The target was the bacterial mercuric resistance operon regulatory protein, a mercury-responsive regulator of transcription. The site lay mainly on its N-terminal helices and adjoining loops, where exposed hydrophobic side chains sit among many basic ones.

Target sequence: MGQLTIGQLARQSGVGVETIKFYQRRELVKQPPRPVSGFRKYPPETVRQVRFIRRAKELGFSLQEVGELLDLRMTAGTGCGAIRERAEAKLADIRRKRRDLERMETVLKQLTASCRGQGPLNDCPILGALDNEEKMPHE

Starting sequence of the 65-residue minibinder: SFEDFTPEERELAAAHAFVREYMRRNGMPRSASSMRQVLADNPEYAEIFERNDLGPEDYLGPDEQ

Here is the predicted structure of the unmutated complex.
């Protein structure tokens, strides 16, 4: 009762059908068995699971990390602390990436400010800085 | 990401894109009857959708007004 086709699941979850097939291949969403006739039917609670995966991805969790969140959620005795620990780790990752982007912005501002936009490439300060790896941080 | 998809998943995404553009270009409402017409006009996509558990009602969406 209330069973969904994959198209209905996709529409209600806000993702494409190909994304649901991808999640099934990655074992994040269970593929129901093929019936004798007609199309596969998904339990309606699958909408909540697909939305969960989508929203976690939007926050920057990898599919592997999403799988870990789902495993914790299904483990008896798991408290909110385990989930919070994973969210705090993701927050630290995001803060590190933001600082990396700020550093990149600063370097590019300085390089563009140093370049007149004219002249031979041999005198280009942007190319010069890119040739000198000690000026460009590694990721 | 599209790069993480198999060729079959990319084929399905491309089929959806084709159907949406076909319906847009022909002024067709997003309804089951429009979808049946699109698939009748383009039987190669009907086969792709059927093997992926998609029928005409699966494209009923907010553009049905």
């Amino acid at each position: 009762m209330g069973q969904l086709t994959i198209g209905q699941l996709a529409r209600q979850s806000g993702v494409g059908v190909e994304t649901i097939k991808f999640y099934q291949r990655r074992e994040l969403v269970k593929q129901p068995p093929r019936p004798v006739s007609g199309f596969r039917k998904y339990p309606p609670e699958t909408v909540r699971q697909v939305r969960f995966i989508r929203r976690a991805k939007e926050l920057g969790f990898s599919l592997q990390e999403v799988g870990e969140l789902l495993d914790l959620r299904m483990t008896a005795g798991t408290g909110c602390g385990a989930i919070r620990e994973r969210a705090e780790a993701k927050l630290a990752d995001i803060r590190r990436k933001r600082r990396d982007l700020e550093r990149m912005e600063t370097v590019l501002k300085q390089l563009t400010a140093s370049c007149r936009g004219q002249g031979p490439l041999n005198d280009c300060p942007i190319l010069g800085a890119l040739d000198n790896e000690e000026k460009m941080p590694h990721e | 990401s599209f790069e993480d998809f198999t060729p079959e998943e990319r084929e399905l995404a491309a089929a959806h894109a084709f159907v949406r553009e076909y319906m847009r270009r022909n002024g067709m409402p997003r309804s089951a009857s429009s979808m049946r017409q699109v698939l009748a006009d383009n039987p190669e996509y009907a086969e792709i959708f059927e093997r992926n558990d998609l029928g005409p009602e699966d494209y009923l969406g907010p553009d049905e007004q």

All structures and outcomes below were computed predictions, not measurements. Each mutant was compared with the parent sequence, meaning the best design up to that point, and its substitutions were carried forward only where stated.

In E9Y+L12P, both substitutions fell in binder helix 1. Glu9 had lain against target Phe22 and formed a salt bridge with Arg25, while Leu12 had covered target Val17, Glu18 and Lys21. The pair produced weaker predicted binding. The mutant could not be placed reliably on the target; proline probably disturbed the helix, and tyrosine could not replace the charge pair.

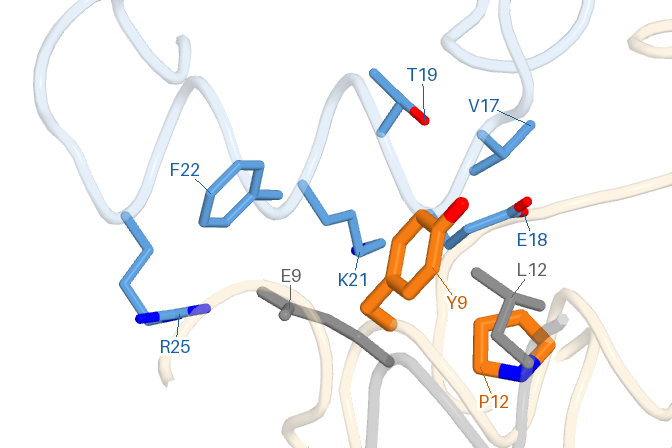
E9Y+L12P overlaid on the parent pose near target Val17, Glu18, Phe22 and Arg25, with old side chains gray, new ones orange and target residues blue. Throughout, dashed lines are the polar contacts of just the one model drawn; some don't hold up in repeat predictions, and the text doesn't count them.

L12F+L54A changed the same Leu12 together with loop residue Leu54, which had rested on target Ile6 and Val17. When binding was modelled, these substitutions hurt it greatly. No dependable complex emerged. Phenylalanine may have crowded the target helix, or alanine may have left the hydrophobic patch uncovered.

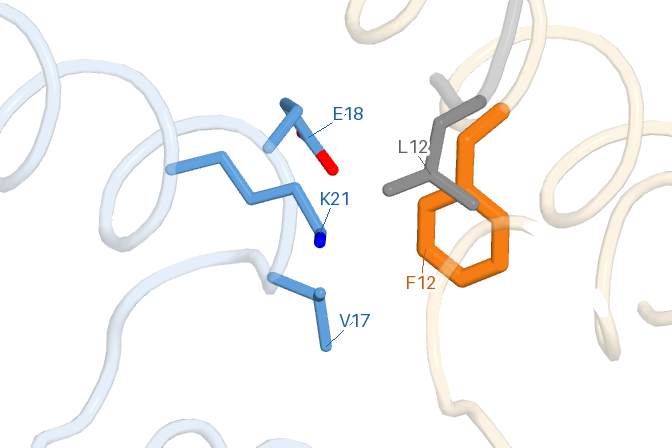
L12F overlaid on the parent pose beside target Val17, Glu18 and Lys21.

T6S+E9D trimmed two binder side chains that met target Arg25, Thr6 through packing and Glu9 through its salt bridge. The predicted outcome for target engagement was an improvement, and this mutant became the parent sequence. Asp9 kept the salt bridge but left target Phe22, and Ser6 only grazed Arg25. The binder shifted: its Phe5 gained target Thr19, its Asp4 lost a backbone hydrogen bond to Arg25, and its His16 moved off Val17. The shorter side chains may have allowed a better seating with the charge pair intact.

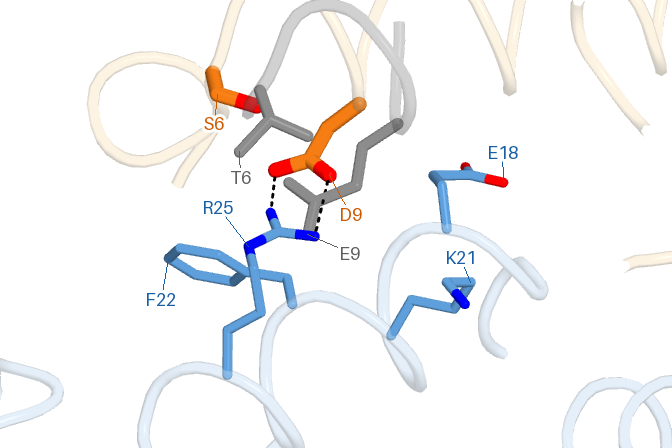
T6S+E9D beside target Glu18, Lys21, Phe22 and Arg25.

D4E+F5M altered the binder's N-terminal loop, where Asp4 had contacted target Phe22 and paired with Lys57, and Phe5 had leaned on target Thr19 and Phe22. What this produced was essentially unaltered predicted binding, so the parent sequence stood. Glu4 made only marginal contact with target Phe22, while Met5 lay against Glu18 and Phe22. Retaining an acid and a hydrophobic side chain apparently sufficed.

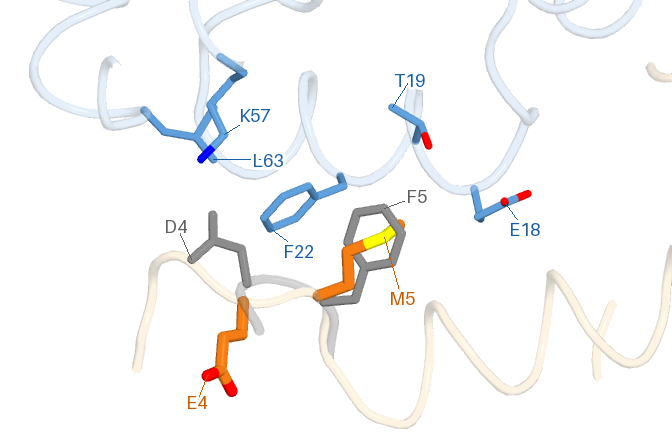
D4E+F5M beside target Glu18, Thr19, Phe22 and Lys57.

F5I+D9W replaced the ring lying on target Thr19 and Phe22 and the acid paired with target Arg25. On evaluation, the pair badly hurt predicted binding. The binder's position became uncertain. Tryptophan put bulk in place of a complementary charge, a plausible cause, although the branched isoleucine may also have fitted poorly.

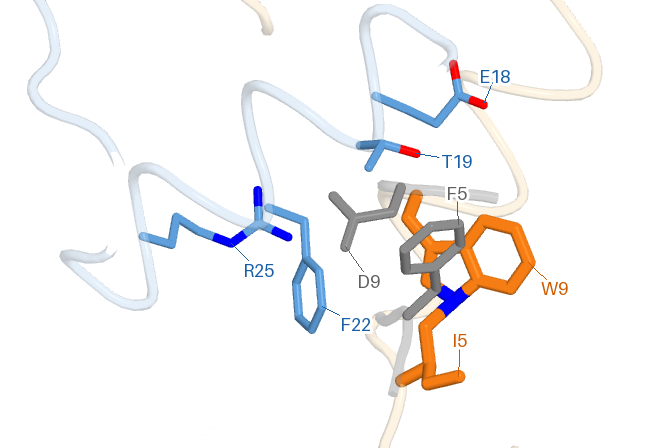
F5I+D9W superposed on the parent pose near target Thr19, Phe22 and Arg25.

F5M+L60Y changed Phe5, still on target Thr19 and Phe22, along with Leu60 in helix 4, which had just brushed target Arg11. The outcome for modelled engagement was a gain, and both substitutions entered the parent sequence. Met5 settled against target Glu18, while Tyr60 remained at the fringe of Arg11. These contacts did not explain the gain, and neither substitution was tested alone.

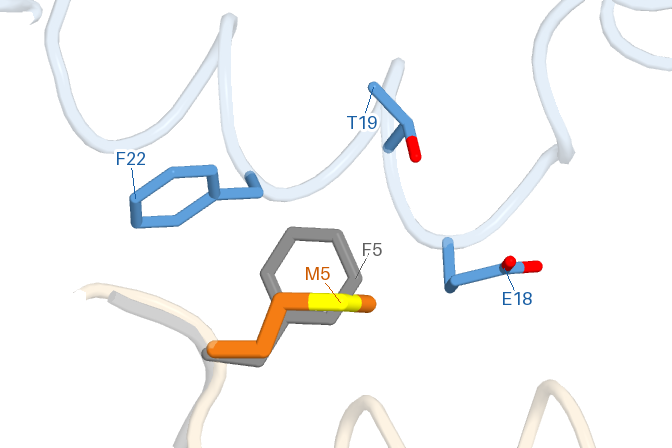
F5M beside target Glu18, Thr19 and Phe22.

A13E+D58Y involved Ala13 in helix 1, which had sat against target Glu18, and Asp58 in helix 4, whose backbone had hydrogen-bonded to target Thr5 and Gly7. It produced far weaker predicted binding. There was no trustworthy placement to inspect, but Glu13 would have faced a like charge at close range, and tyrosine may have obstructed the approach of the two backbones.

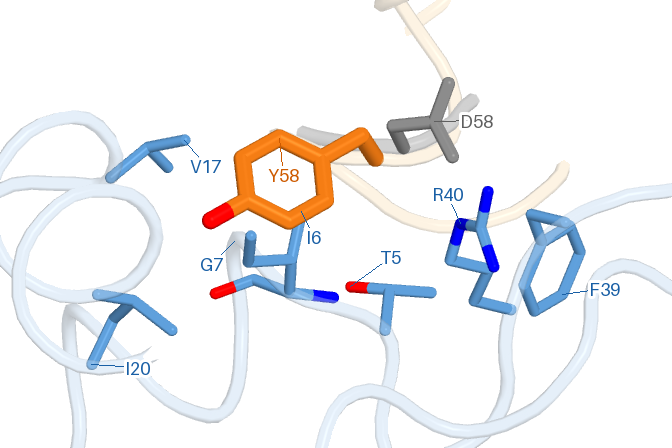
D58Y overlaid on the parent pose near target Thr5, Ile6, Gly7 and Phe39.

E57K+Y60H changed two peripheral residues of helix 4: Glu57 had skimmed target Thr5 and Phe39, and Tyr60 target Arg11. Binding was computed for this mutant and suffered severely. No well-defined complex was obtained. Such light parental contacts did not account for the loss, though the charge reversal may have been unfavorable near the target's arginines.

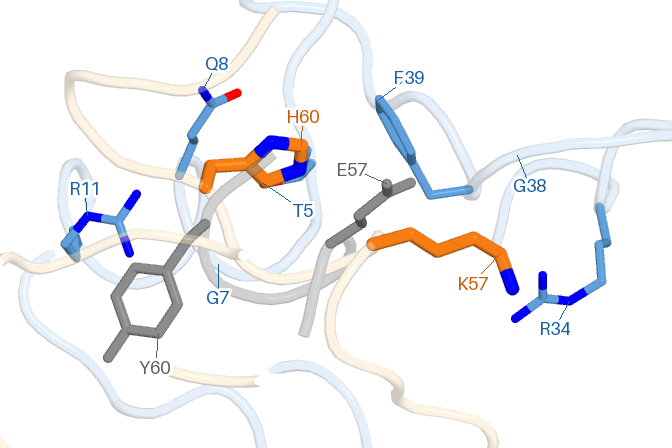
E57K+Y60H superposed on the parent pose near target Thr5, Arg11, Arg34 and Phe39.

D4P+L54F affected two binder loops, in which Asp4 had touched target Phe22 and Leu54 target Val17. The outcome for predicted engagement was a large loss. The binding mode was left unresolved. Proline may have constrained the N-terminal loop, or phenylalanine may have been too large for the space leucine occupied.

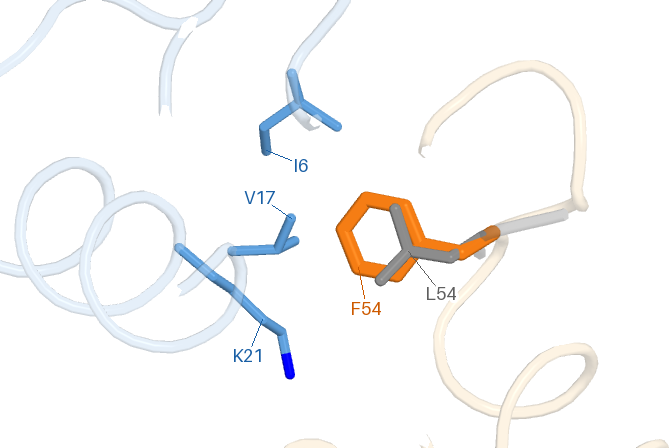
L54F beside target Ile6, Val17 and Lys21.

E3M+D58E replaced Glu3, which had no persistent target contact, and lengthened Asp58, the backbone partner of target Thr5 and Gly7. The result was weaker modelled binding. Met3 likewise found no partner. Glu58 kept both hydrogen bonds and added packing against target Ile6 and Phe39, but binder Asp53 lost its salt bridge to target Arg40. The extra packing may have come at the expense of a more useful charge pair.

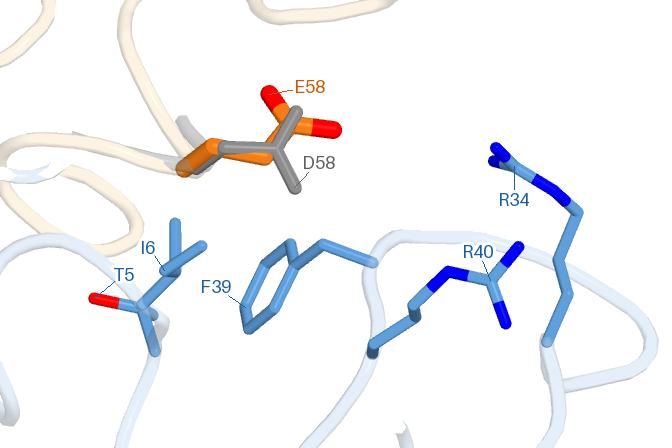
D58E beside target Thr5, Ile6, Phe39 and Arg40.

D4Y+D53A removed two loop acids: Asp4, next to target Phe22, and Asp53, which had formed salt bridges with target Arg34 and Arg40 and a backbone hydrogen bond to Arg34. In the prediction, this hurt binding greatly. Ala53 held no lasting contact and Tyr4 scarcely reached target Phe22. Target Lys21 gained packing from binder Leu12 but lost its hydrogen bond from the Asn52 backbone. Loss of the arginine pairing was the likeliest cause.

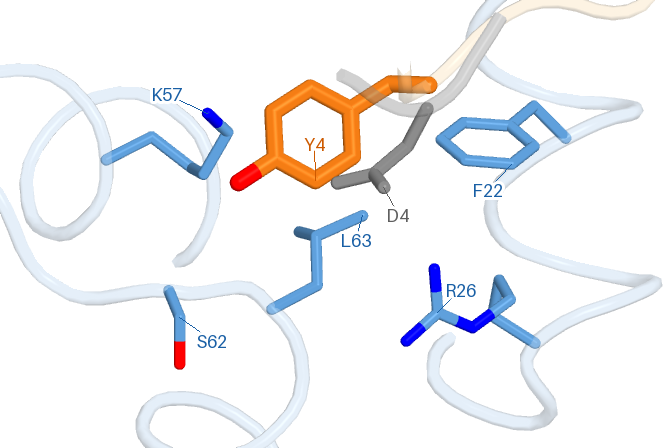
D4Y beside target Phe22, Arg26, Lys57 and Leu63.

D9R+D53Y exchanged both the acid paired with target Arg25 and the acid bridging target Arg34 and Arg40. The computed outcome for engagement was a steep decline. No credible docking remained, presumably because both sets of salt bridges were gone and binder Arg9 would have faced another positive charge.

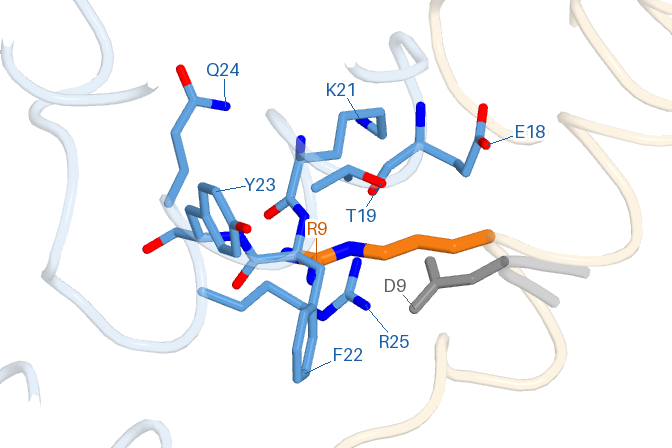
D9R overlaid on the parent pose near target Glu18, Lys21, Phe22 and Arg25.

D53W+Y59L altered the same bridging aspartate and Tyr59 in helix 4, which had covered target Val17 and hydrogen-bonded through its backbone to target Arg11. What it produced was much weaker predicted binding. The binder had no settled orientation. Tryptophan could not balance the charge of two arginines, and leucine may have reproduced the tyrosine packing poorly.

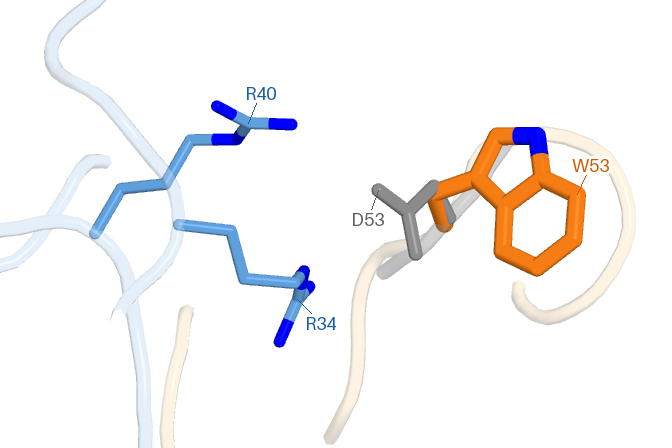
D53W superposed on the parent pose beside target Arg34 and Arg40.

D9Q+L54I neutralized the partner of target Arg25 and swapped the leucine on target Val17 for its isomer. Binding was modelled for the pair, which harmed it substantially. Gln9 lay against target Glu18 and Phe22 with no salt bridge, and Ile54 met Ile6 instead of Val17. Binder Asp4 and Asn52 also stopped packing against target Phe22 and Lys21, respectively. The missing charge, the altered branching or both could have been responsible.

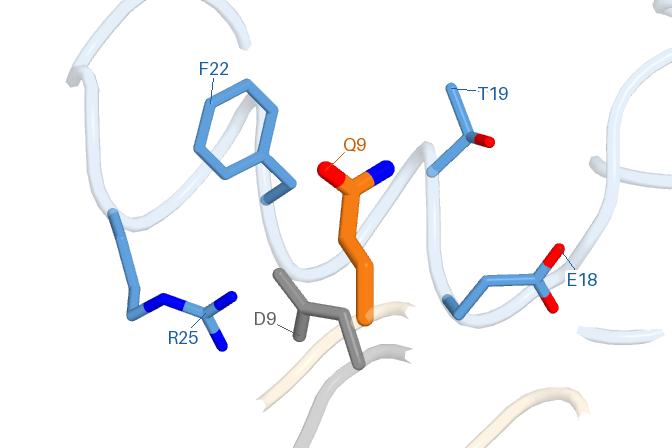
D9Q beside target Glu18, Thr19, Phe22 and Arg25.

E3N+D58E changed the unengaged Glu3 and, again, the aspartate whose backbone bonded to target Thr5 and Gly7. The outcome for predicted engagement was a loss. Asn3 stayed free, Glu58 added target Ile6 and Phe39 to its contacts, and binder Leu12 gained target Lys21. Once more, binder Asp53 lost target Arg40. This recurrence pointed to D58E, although both mutants carrying it also lacked the acid at position 3.

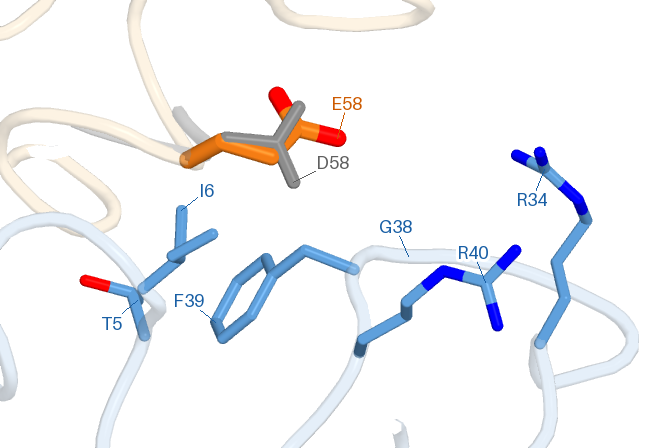
D58E beside target Thr5, Ile6, Arg34, Phe39 and Arg40.

D58L+G61S replaced that aspartate along with loop residue Gly61, which had been in faint contact with target Thr5. These substitutions produced far weaker computed binding. The complex was poorly defined. Although the bonds from Asp58 ran through its backbone, a short polar side chain may have supported the local geometry, as may the flexibility of glycine.

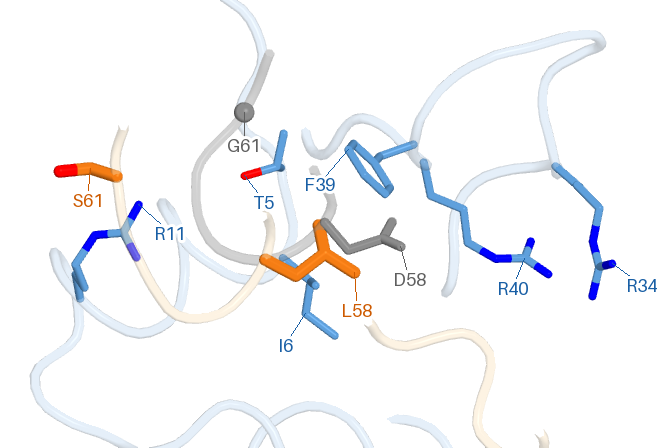
D58L+G61S overlaid on the parent pose near target Thr5, Ile6, Arg11 and Phe39.

D58M+Y59F changed neighbors in helix 4 that had together engaged target Thr5, Gly7, Arg11 and Val17. When evaluated, the pair sharply reduced predicted binding. No reliable arrangement was found. The result fitted a preference for aspartate at position 58, but a role for the tyrosine hydroxyl could not be excluded.

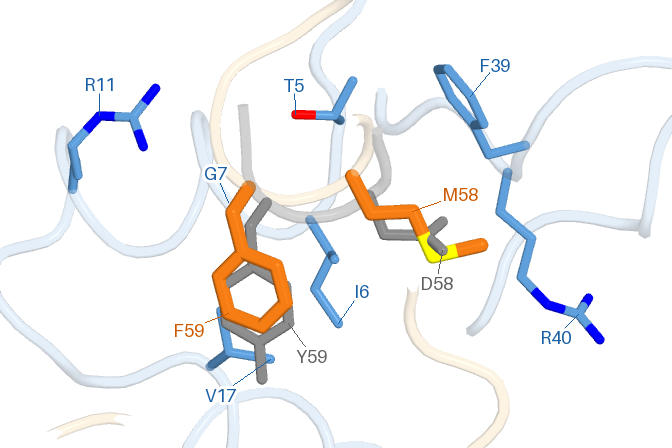
D58M+Y59F superposed on the parent pose near target Thr5, Gly7, Arg11 and Val17.

D9P+N52Q replaced the partner of target Arg25 and Asn52 in helix 3, which had met target Lys21 through packing and a backbone hydrogen bond. The modelled outcome for engagement was a decline. Pro9 only brushed target Glu18, Phe22 and Arg25, while Gln52 kept the hydrogen bond without the packing. The absent salt bridge probably contributed, though the contacts did not show why other mutants lacking Asp9 had lost more.

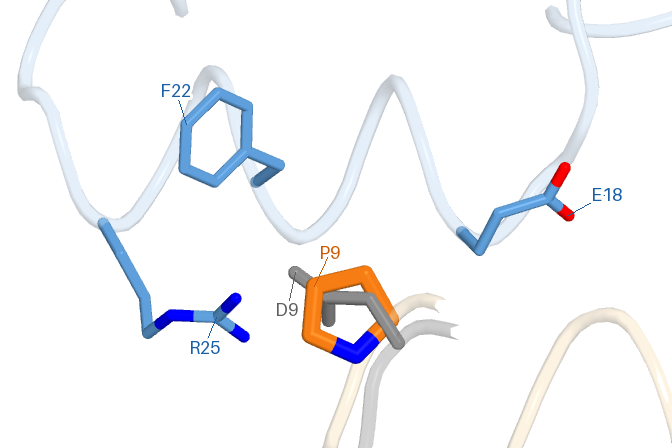
D9P beside target Glu18, Phe22 and Arg25.

F2E+D4E lay in the N-terminal loop, where Phe2 had made no stable target contact and Asp4 had rested on target Phe22. What it produced was tighter predicted binding, and both substitutions were kept. The Glu2 backbone hydrogen-bonded to target Arg26, while Glu4 hardly touched Phe22. The unchanged binder Glu3 now formed a salt bridge with target Arg26, lay against Ser62 and hydrogen-bonded to the backbone of Leu63. A more acidic terminus may have drawn the loop toward this basic edge of the site, letting a neighbor make the new side-chain contacts.

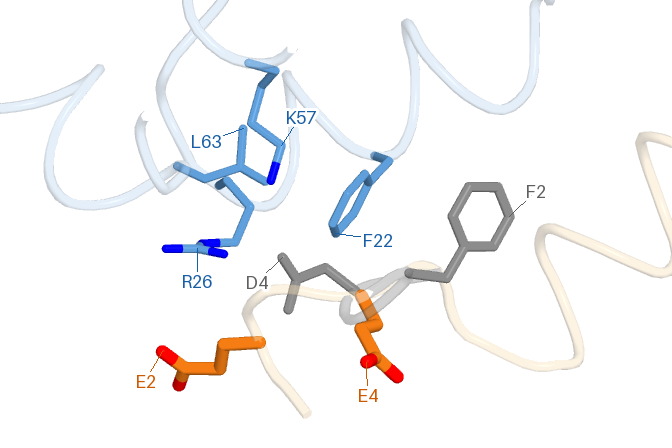
F2E+D4E beside target Phe22, Arg26, Lys57 and Leu63.

This mutant was the best design overall, carrying F2E+D4E+F5M+T6S+E9D+L60Y relative to the start. It was predicted to bind far better than the starting design, and its interface was modelled with confidence.

Final sequence: SEEEMSPEDRELAAAHAFVREYMRRNGMPRSASSMRQVLADNPEYAEIFERNDLGPEDYYGPDEQ

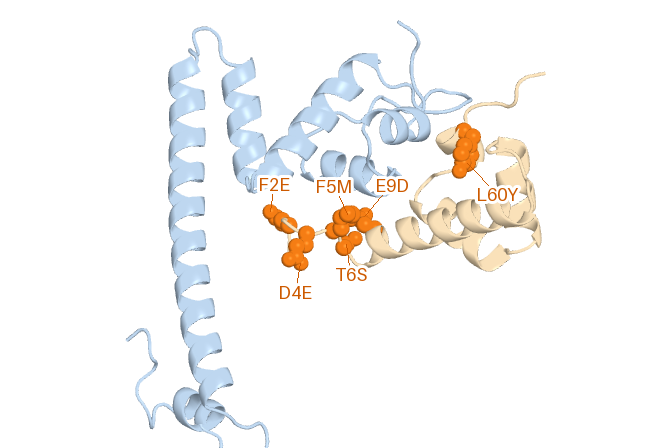
The whole final complex, with the target pale blue, the binder pale orange and side chains that differ from the start as orange spheres.

Taken together, the predictions favored a binder that met the target's arginines with acids: Asp9 for target Arg25, Asp53 for target Arg34 and Arg40, and Glu3, within an acidic N-terminal loop, for target Arg26 and the backbone of Leu63 and Gln64. Between these charge pairs, they favored small or medium nonpolar side chains, with binder Met5, Leu12, Ala13 and Leu54 covering target Val17, Glu18, Lys21 and Phe22. Binder Asn52, Asp58 and Tyr59 supplied backbone hydrogen bonds, Tyr59 also shielded target Val17, and binder Pro62 rested on target Phe39.

Because substitutions came in pairs, the preferences of single positions remained inferences. With that limit, the predictions argued against removing the acids at binder positions 9 and 53, replacing Asp58 even with glutamate, reshaping Leu12 or Leu54, putting proline in helix 1 or an acid opposite target Glu18, and bringing positive charge toward this already basic surface.